Side-chain requirements of a minibinder against Sophophora Rab-5C-like protein

The site on Ras-related protein Rab-5C-like isoform X1 from Sophophora posed a problem of mixed chemistry. A helical face carried nonpolar side chains (I172, C175, F176, A178 and L179) between basic ones (R168, R171 and K182), while a neighbouring loop and strand presented P50, the acidic E51 and I52. A binder had to cover the nonpolar surface while accommodating the charges around it.

The target sequence was: MVAPGYEVIILGNSSVGKSSLLSCYVNGKIPEESQPTVGVEFLVKTIAEPEINAKLKIWDTAGQKRFRDILRKNYTNFPGALLVYDIHNRDSYDAVQEWTLELTARKVIPRIVIALVGHQADVLEDRVVATEEAERFAKRNGLIFWETSSVTNLNVNRCFMDVAIGIRNARICSCFEALLHKKQSNWYL

The starting design, a 67-residue minibinder, was: MTEEEIEAMSTYDLKATLNELQQKLLASMESFLENGPPSPEEMRDFMETMADIAGVSMELEEREAAQ

This design laid its second helix across the site, and the following loop reached the target's W187. Each round mutated the current lead, initially the starting design, and was compared with it. All structures and changes in binding described here were computed, and none was measured.

Round 1 introduced Y12W/G36I. The binder's Y12, in the second helix, had rested against the target's P50, and the loop residue G36 had only grazed W187. The variant ranked lower. W12 still met P50 and I36 found no stable partner, while the binder's L33 lost the target's K182 and P37 lost W187. A branched residue in place of glycine may have distorted the loop, although the two mutations could not be separated.

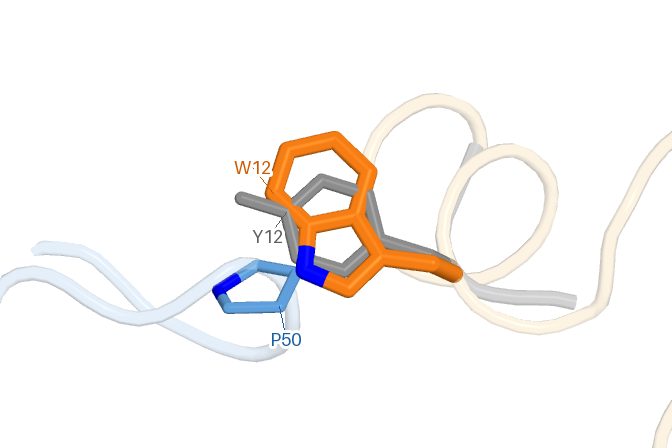
Y12W beside the target's P50, with the old side chain in gray, the new one in orange and target residues in blue. Only one of the repeated predictions is pictured each time, with dashes for its possible hydrogen bonds; the text counts only contacts that most of the models share.

Round 2 made the mutation L33P near the end of the second helix, where the leucine had lain against C175, A178, L179 and K182 of the target. It was predicted to be severely damaging, and no reliable binding mode emerged. Proline lacks both the reach of leucine and a backbone amide hydrogen, so it probably compromised the packing and the helix together.

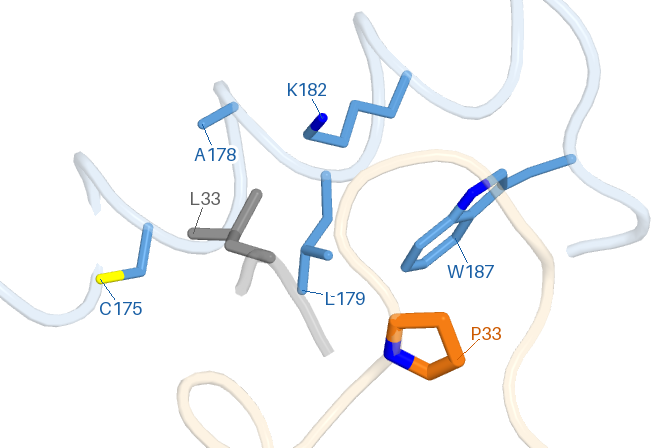
L33P laid onto the earlier design's pose, with the target's C175, A178, L179, K182 and W187.

In round 3, K15L/N19M replaced two polar residues of the same helix. K15 had touched the target's P50 and formed a salt bridge with E51; N19 had touched E51 and I52 and hydrogen-bonded to R168. The variant ranked far lower and could not be placed on the target with confidence. Neither replacement could reproduce the original polar interaction, a plausible cause, though the share of each was unknown.

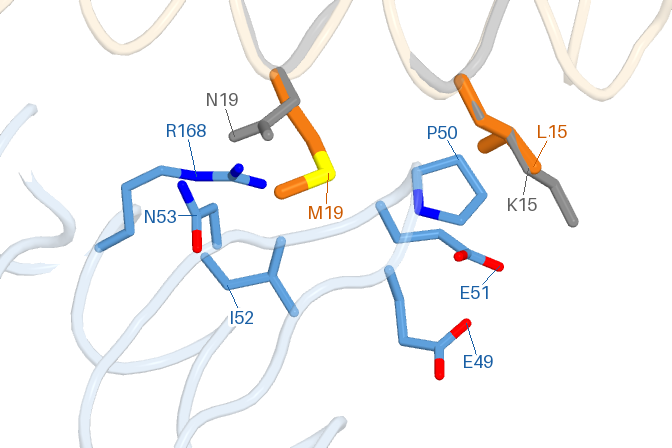
K15L/N19M laid onto the earlier design's pose, near the target's P50, E51, I52 and R168.

Round 4 tested P37V in the binder's loop, at a proline that had packed against the target's W187. The result was a lower ranking. Valine made no lasting contact, and the neighbouring P38 also lost W187. The rigid proline had perhaps held both rings in position against the tryptophan.

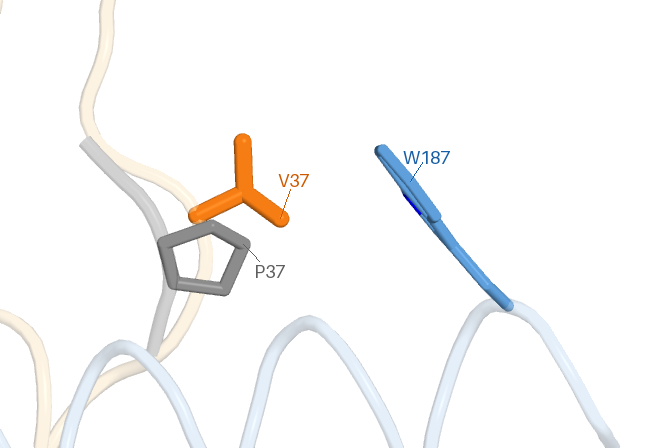
P37V with the target's W187.

Round 5 returned with L33F to the leucine that contacted the target's C175, A178, L179 and K182. This variant ranked far below the current lead, and its placement was uncertain. Since phenylalanine is nonpolar and compatible with a helix, the likely difficulty was shape: a broad, rigid ring may not have fitted where leucine did.

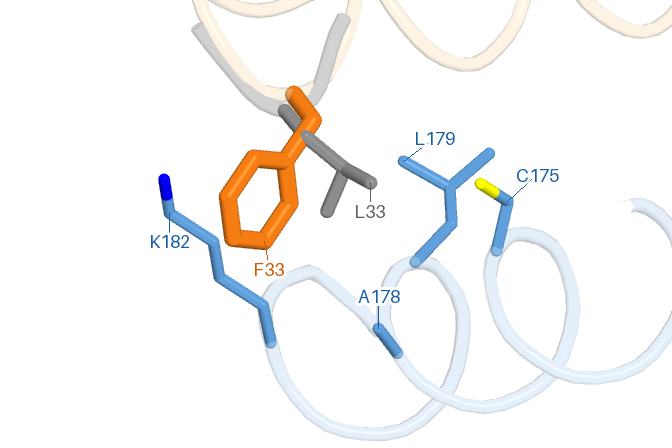
L33F with the target's C175, A178, L179 and K182.

Round 6 combined A16G/E30K, both in the second helix. A16 had touched the target's P50, and E30 had formed a salt bridge with R171. The pair was predicted to be highly damaging, leaving no dependable model of the complex. Lysine would have set a positive charge beside R171, and glycine would have removed a methyl contact and loosened the helix. Either could have been responsible.

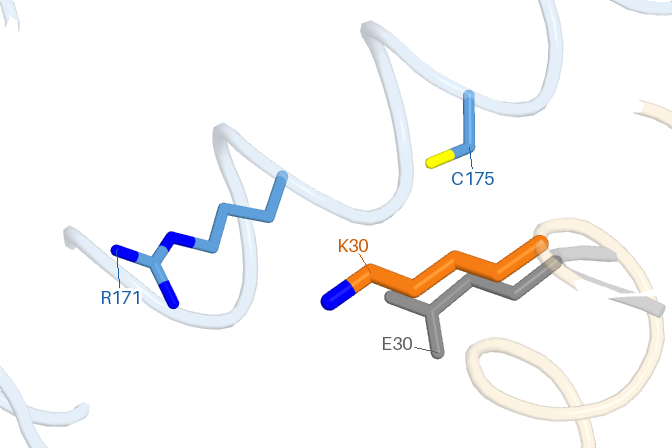
E30K with the target's R171 and C175.

In round 7, A16R/M29L altered the alanine beside the target's P50 and a methionine that had spanned I172, C175, F176 and L179. The variant ranked higher and became the current lead. R16 kept the contact with P50, and L29 packed against C175 and F176. Elsewhere in the binder, L25 gained I172 and the third-helix residue F46 gained F176, while Q22 lost its hydrogen bond to R168 and L26 lost C175. The more compact leucine may have let neighbouring side chains settle onto the nonpolar face, but neither mutation was tested alone.

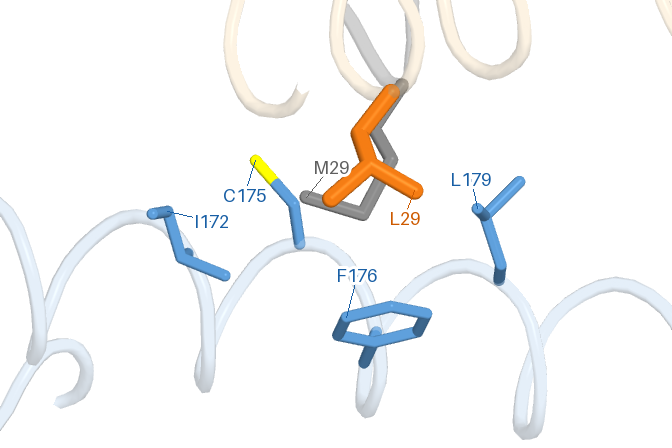
M29L with the target's I172, C175, F176 and L179.

Round 8 applied N19D to the asparagine that lay against the target's E51 and I52 and hydrogen-bonded to R168. Despite the near-identical shape, the variant ranked much lower, with no credible bound arrangement. Aspartate might have paired with R168, but it would also have brought a negative charge next to E51. Together with round 3, this suggested a need for a neutral, polar group between the opposite charges.

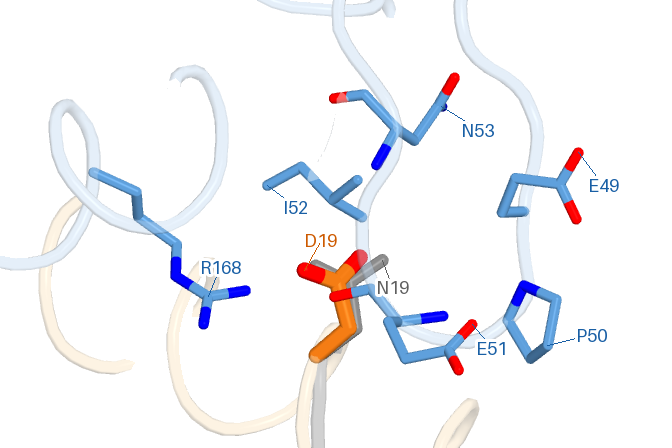
N19D laid onto the earlier design's pose, near the target's P50, E51, I52 and R168.

Round 9 introduced F32V/L33I. In the current lead, F32 touched the target's L179, while L33 packed against C175, A178 and L179 and made a backbone hydrogen bond to K182. The combination was predicted to be damaging. V32 retained L179 and I33 retained C175 and L179, but the A178 contact and the hydrogen bond disappeared. Both replacements branch close to the backbone, which suits a helix poorly and may have altered the fit of this turn.

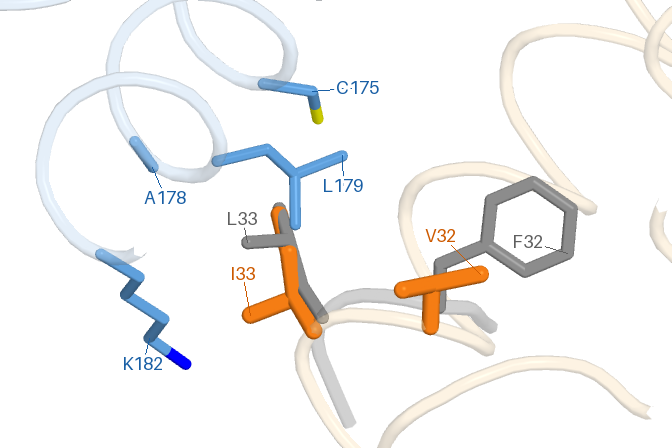
F32V/L33I with the target's C175, A178, L179 and K182.

Round 10 reversed a charge in the binder's third helix with E61K, at a residue with no persistent target contact. The variant ranked higher and was carried forward. K61 made no such contact either, so the interface did not explain the gain. An effect on the charge balance of this acidic binder was one possibility.

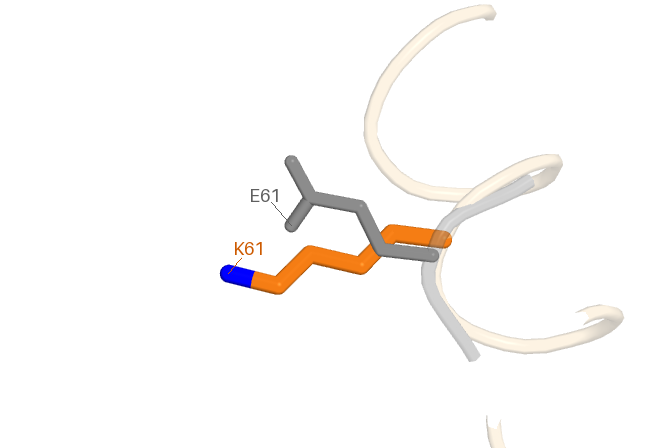
E61K, with no target residue close enough to be drawn.

In round 11, Y12M replaced the tyrosine lying against the target's P50. It ranked below the current lead, although methionine still reached P50. Aromatic rings pack well on proline, and a flexible chain may have done so less effectively. The tryptophan variant of round 1 had also ranked lower, albeit with a second mutation, so there was no evidence that any ring would serve.

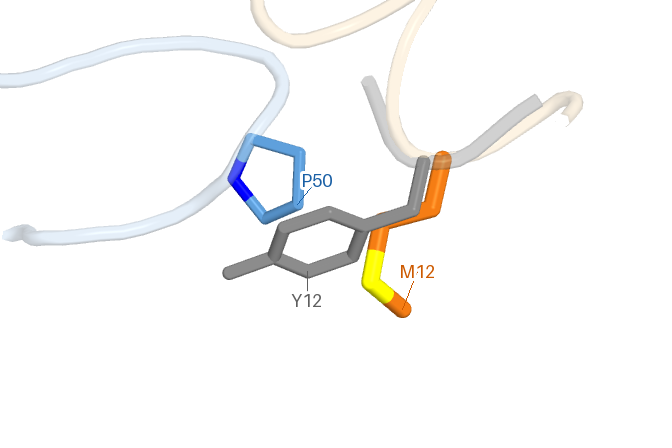
Y12M with the target's P50.

Round 12 tested Q22L in the middle of the second helix. The glutamine contacted the target's R168 and I172, having lost its hydrogen bond in round 7. This mutation was predicted to be advantageous and joined the current lead. Leucine kept the same partners, and probably matched I172 and the aliphatic stem of R168 better than an amide no longer bonded to the arginine.

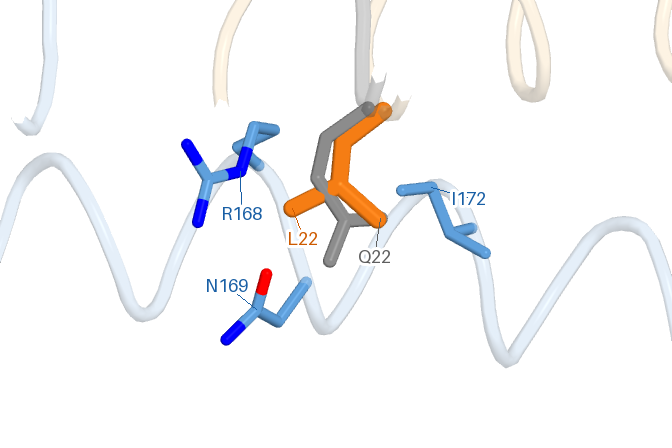
Q22L with the target's R168, N169 and I172.

Round 13 made the mutation M50W in the third helix, where methionine had touched the target's F176. The variant ranked lower. W50 still reached F176, but the binder's L25 no longer did, suggesting that the bulky indole gained its place at the expense of a neighbour.

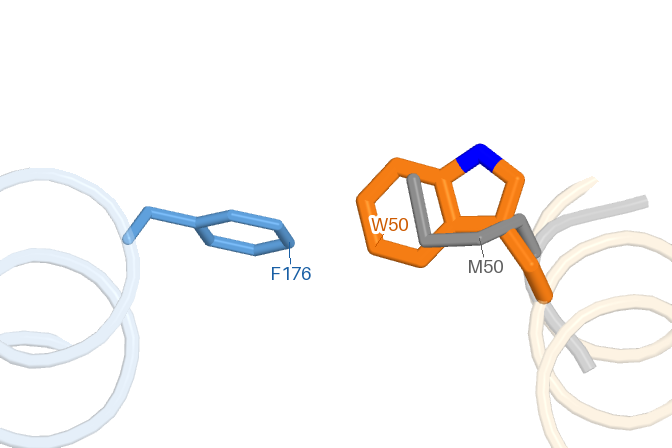
M50W with the target's F176.

Round 14 introduced L26N at a second-helix leucine that had packed against the target's R171 and I172. It was predicted to be strongly damaging. Asparagine kept I172 but lost R171. Leucine had probably covered the nonpolar part of the arginine side chain, a role for which a small polar amide was poorly suited.

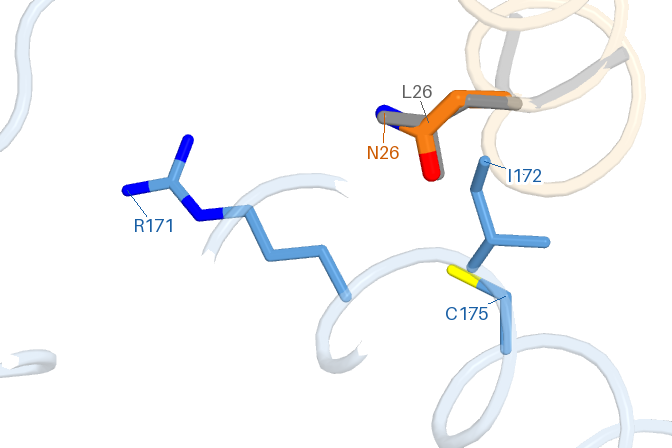
L26N with the target's R171, I172 and C175.

In round 15, K15F replaced the lysine that touched the target's P50 and formed a salt bridge with E51. The variant ranked far lower. F15 still contacted both residues, but the salt bridge was gone, and the binder's Q23 lost R168. In agreement with round 3, nonpolar packing appeared unable to substitute for the positive charge.

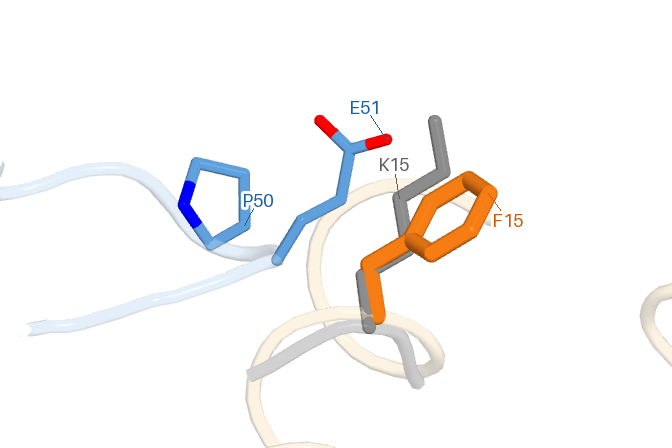
K15F with the target's P50 and E51.

The best design overall was therefore the lead from round 12, carrying A16R/Q22L/M29L/E61K. It ranked far higher than the starting design, and its interface was predicted with confidence.

Its sequence was: MTEEEIEAMSTYDLKRTLNELLQKLLASLESFLENGPPSPEEMRDFMETMADIAGVSMELKEREAAQ

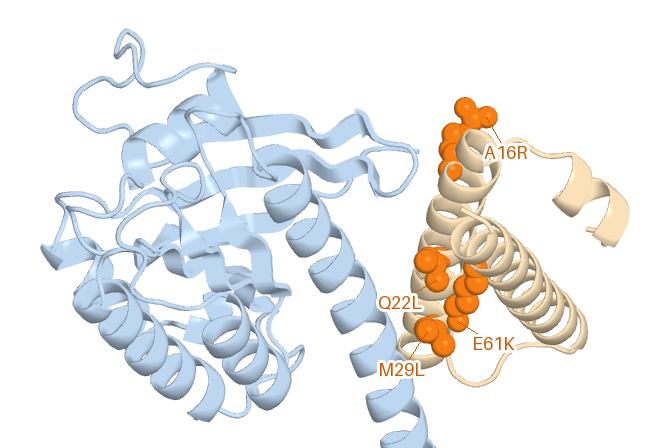
The final complex, with the target in pale blue, the binder in pale orange and side chains that differ from the start as orange spheres.

Taken together, the predictions favored a helix with polar contacts at one end and closely fitted nonpolar contacts along the rest. At the target's loop, they favored lysine at binder position 15 to pair with E51, a neutral asparagine at 19 between E51 and R168, and tyrosine at 12 against P50. Along the target's helix, they favored leucine at binder positions 22, 26 and 33, covering R168, R171, I172, C175, A178 and L179. L25, L29, F32, F46 and M50 completed the modelled packing over I172, F176 and L179, although L29 and R16 were supported only as a pair, and K61 helped for no evident structural reason.

The predictions disfavored nonpolar replacement of K15, a negative charge at 19, a small polar residue at 26, proline or phenylalanine at 33, and tryptophan at 50. Valine at 37 also fared poorly, as did the paired changes that brought glycine into the helix with lysine facing R171, or β-branched residues into positions 32 and 33. In the models, this target rewarded moderately sized aliphatic side chains on its helical face, provided that E51 and R168 kept their polar partners.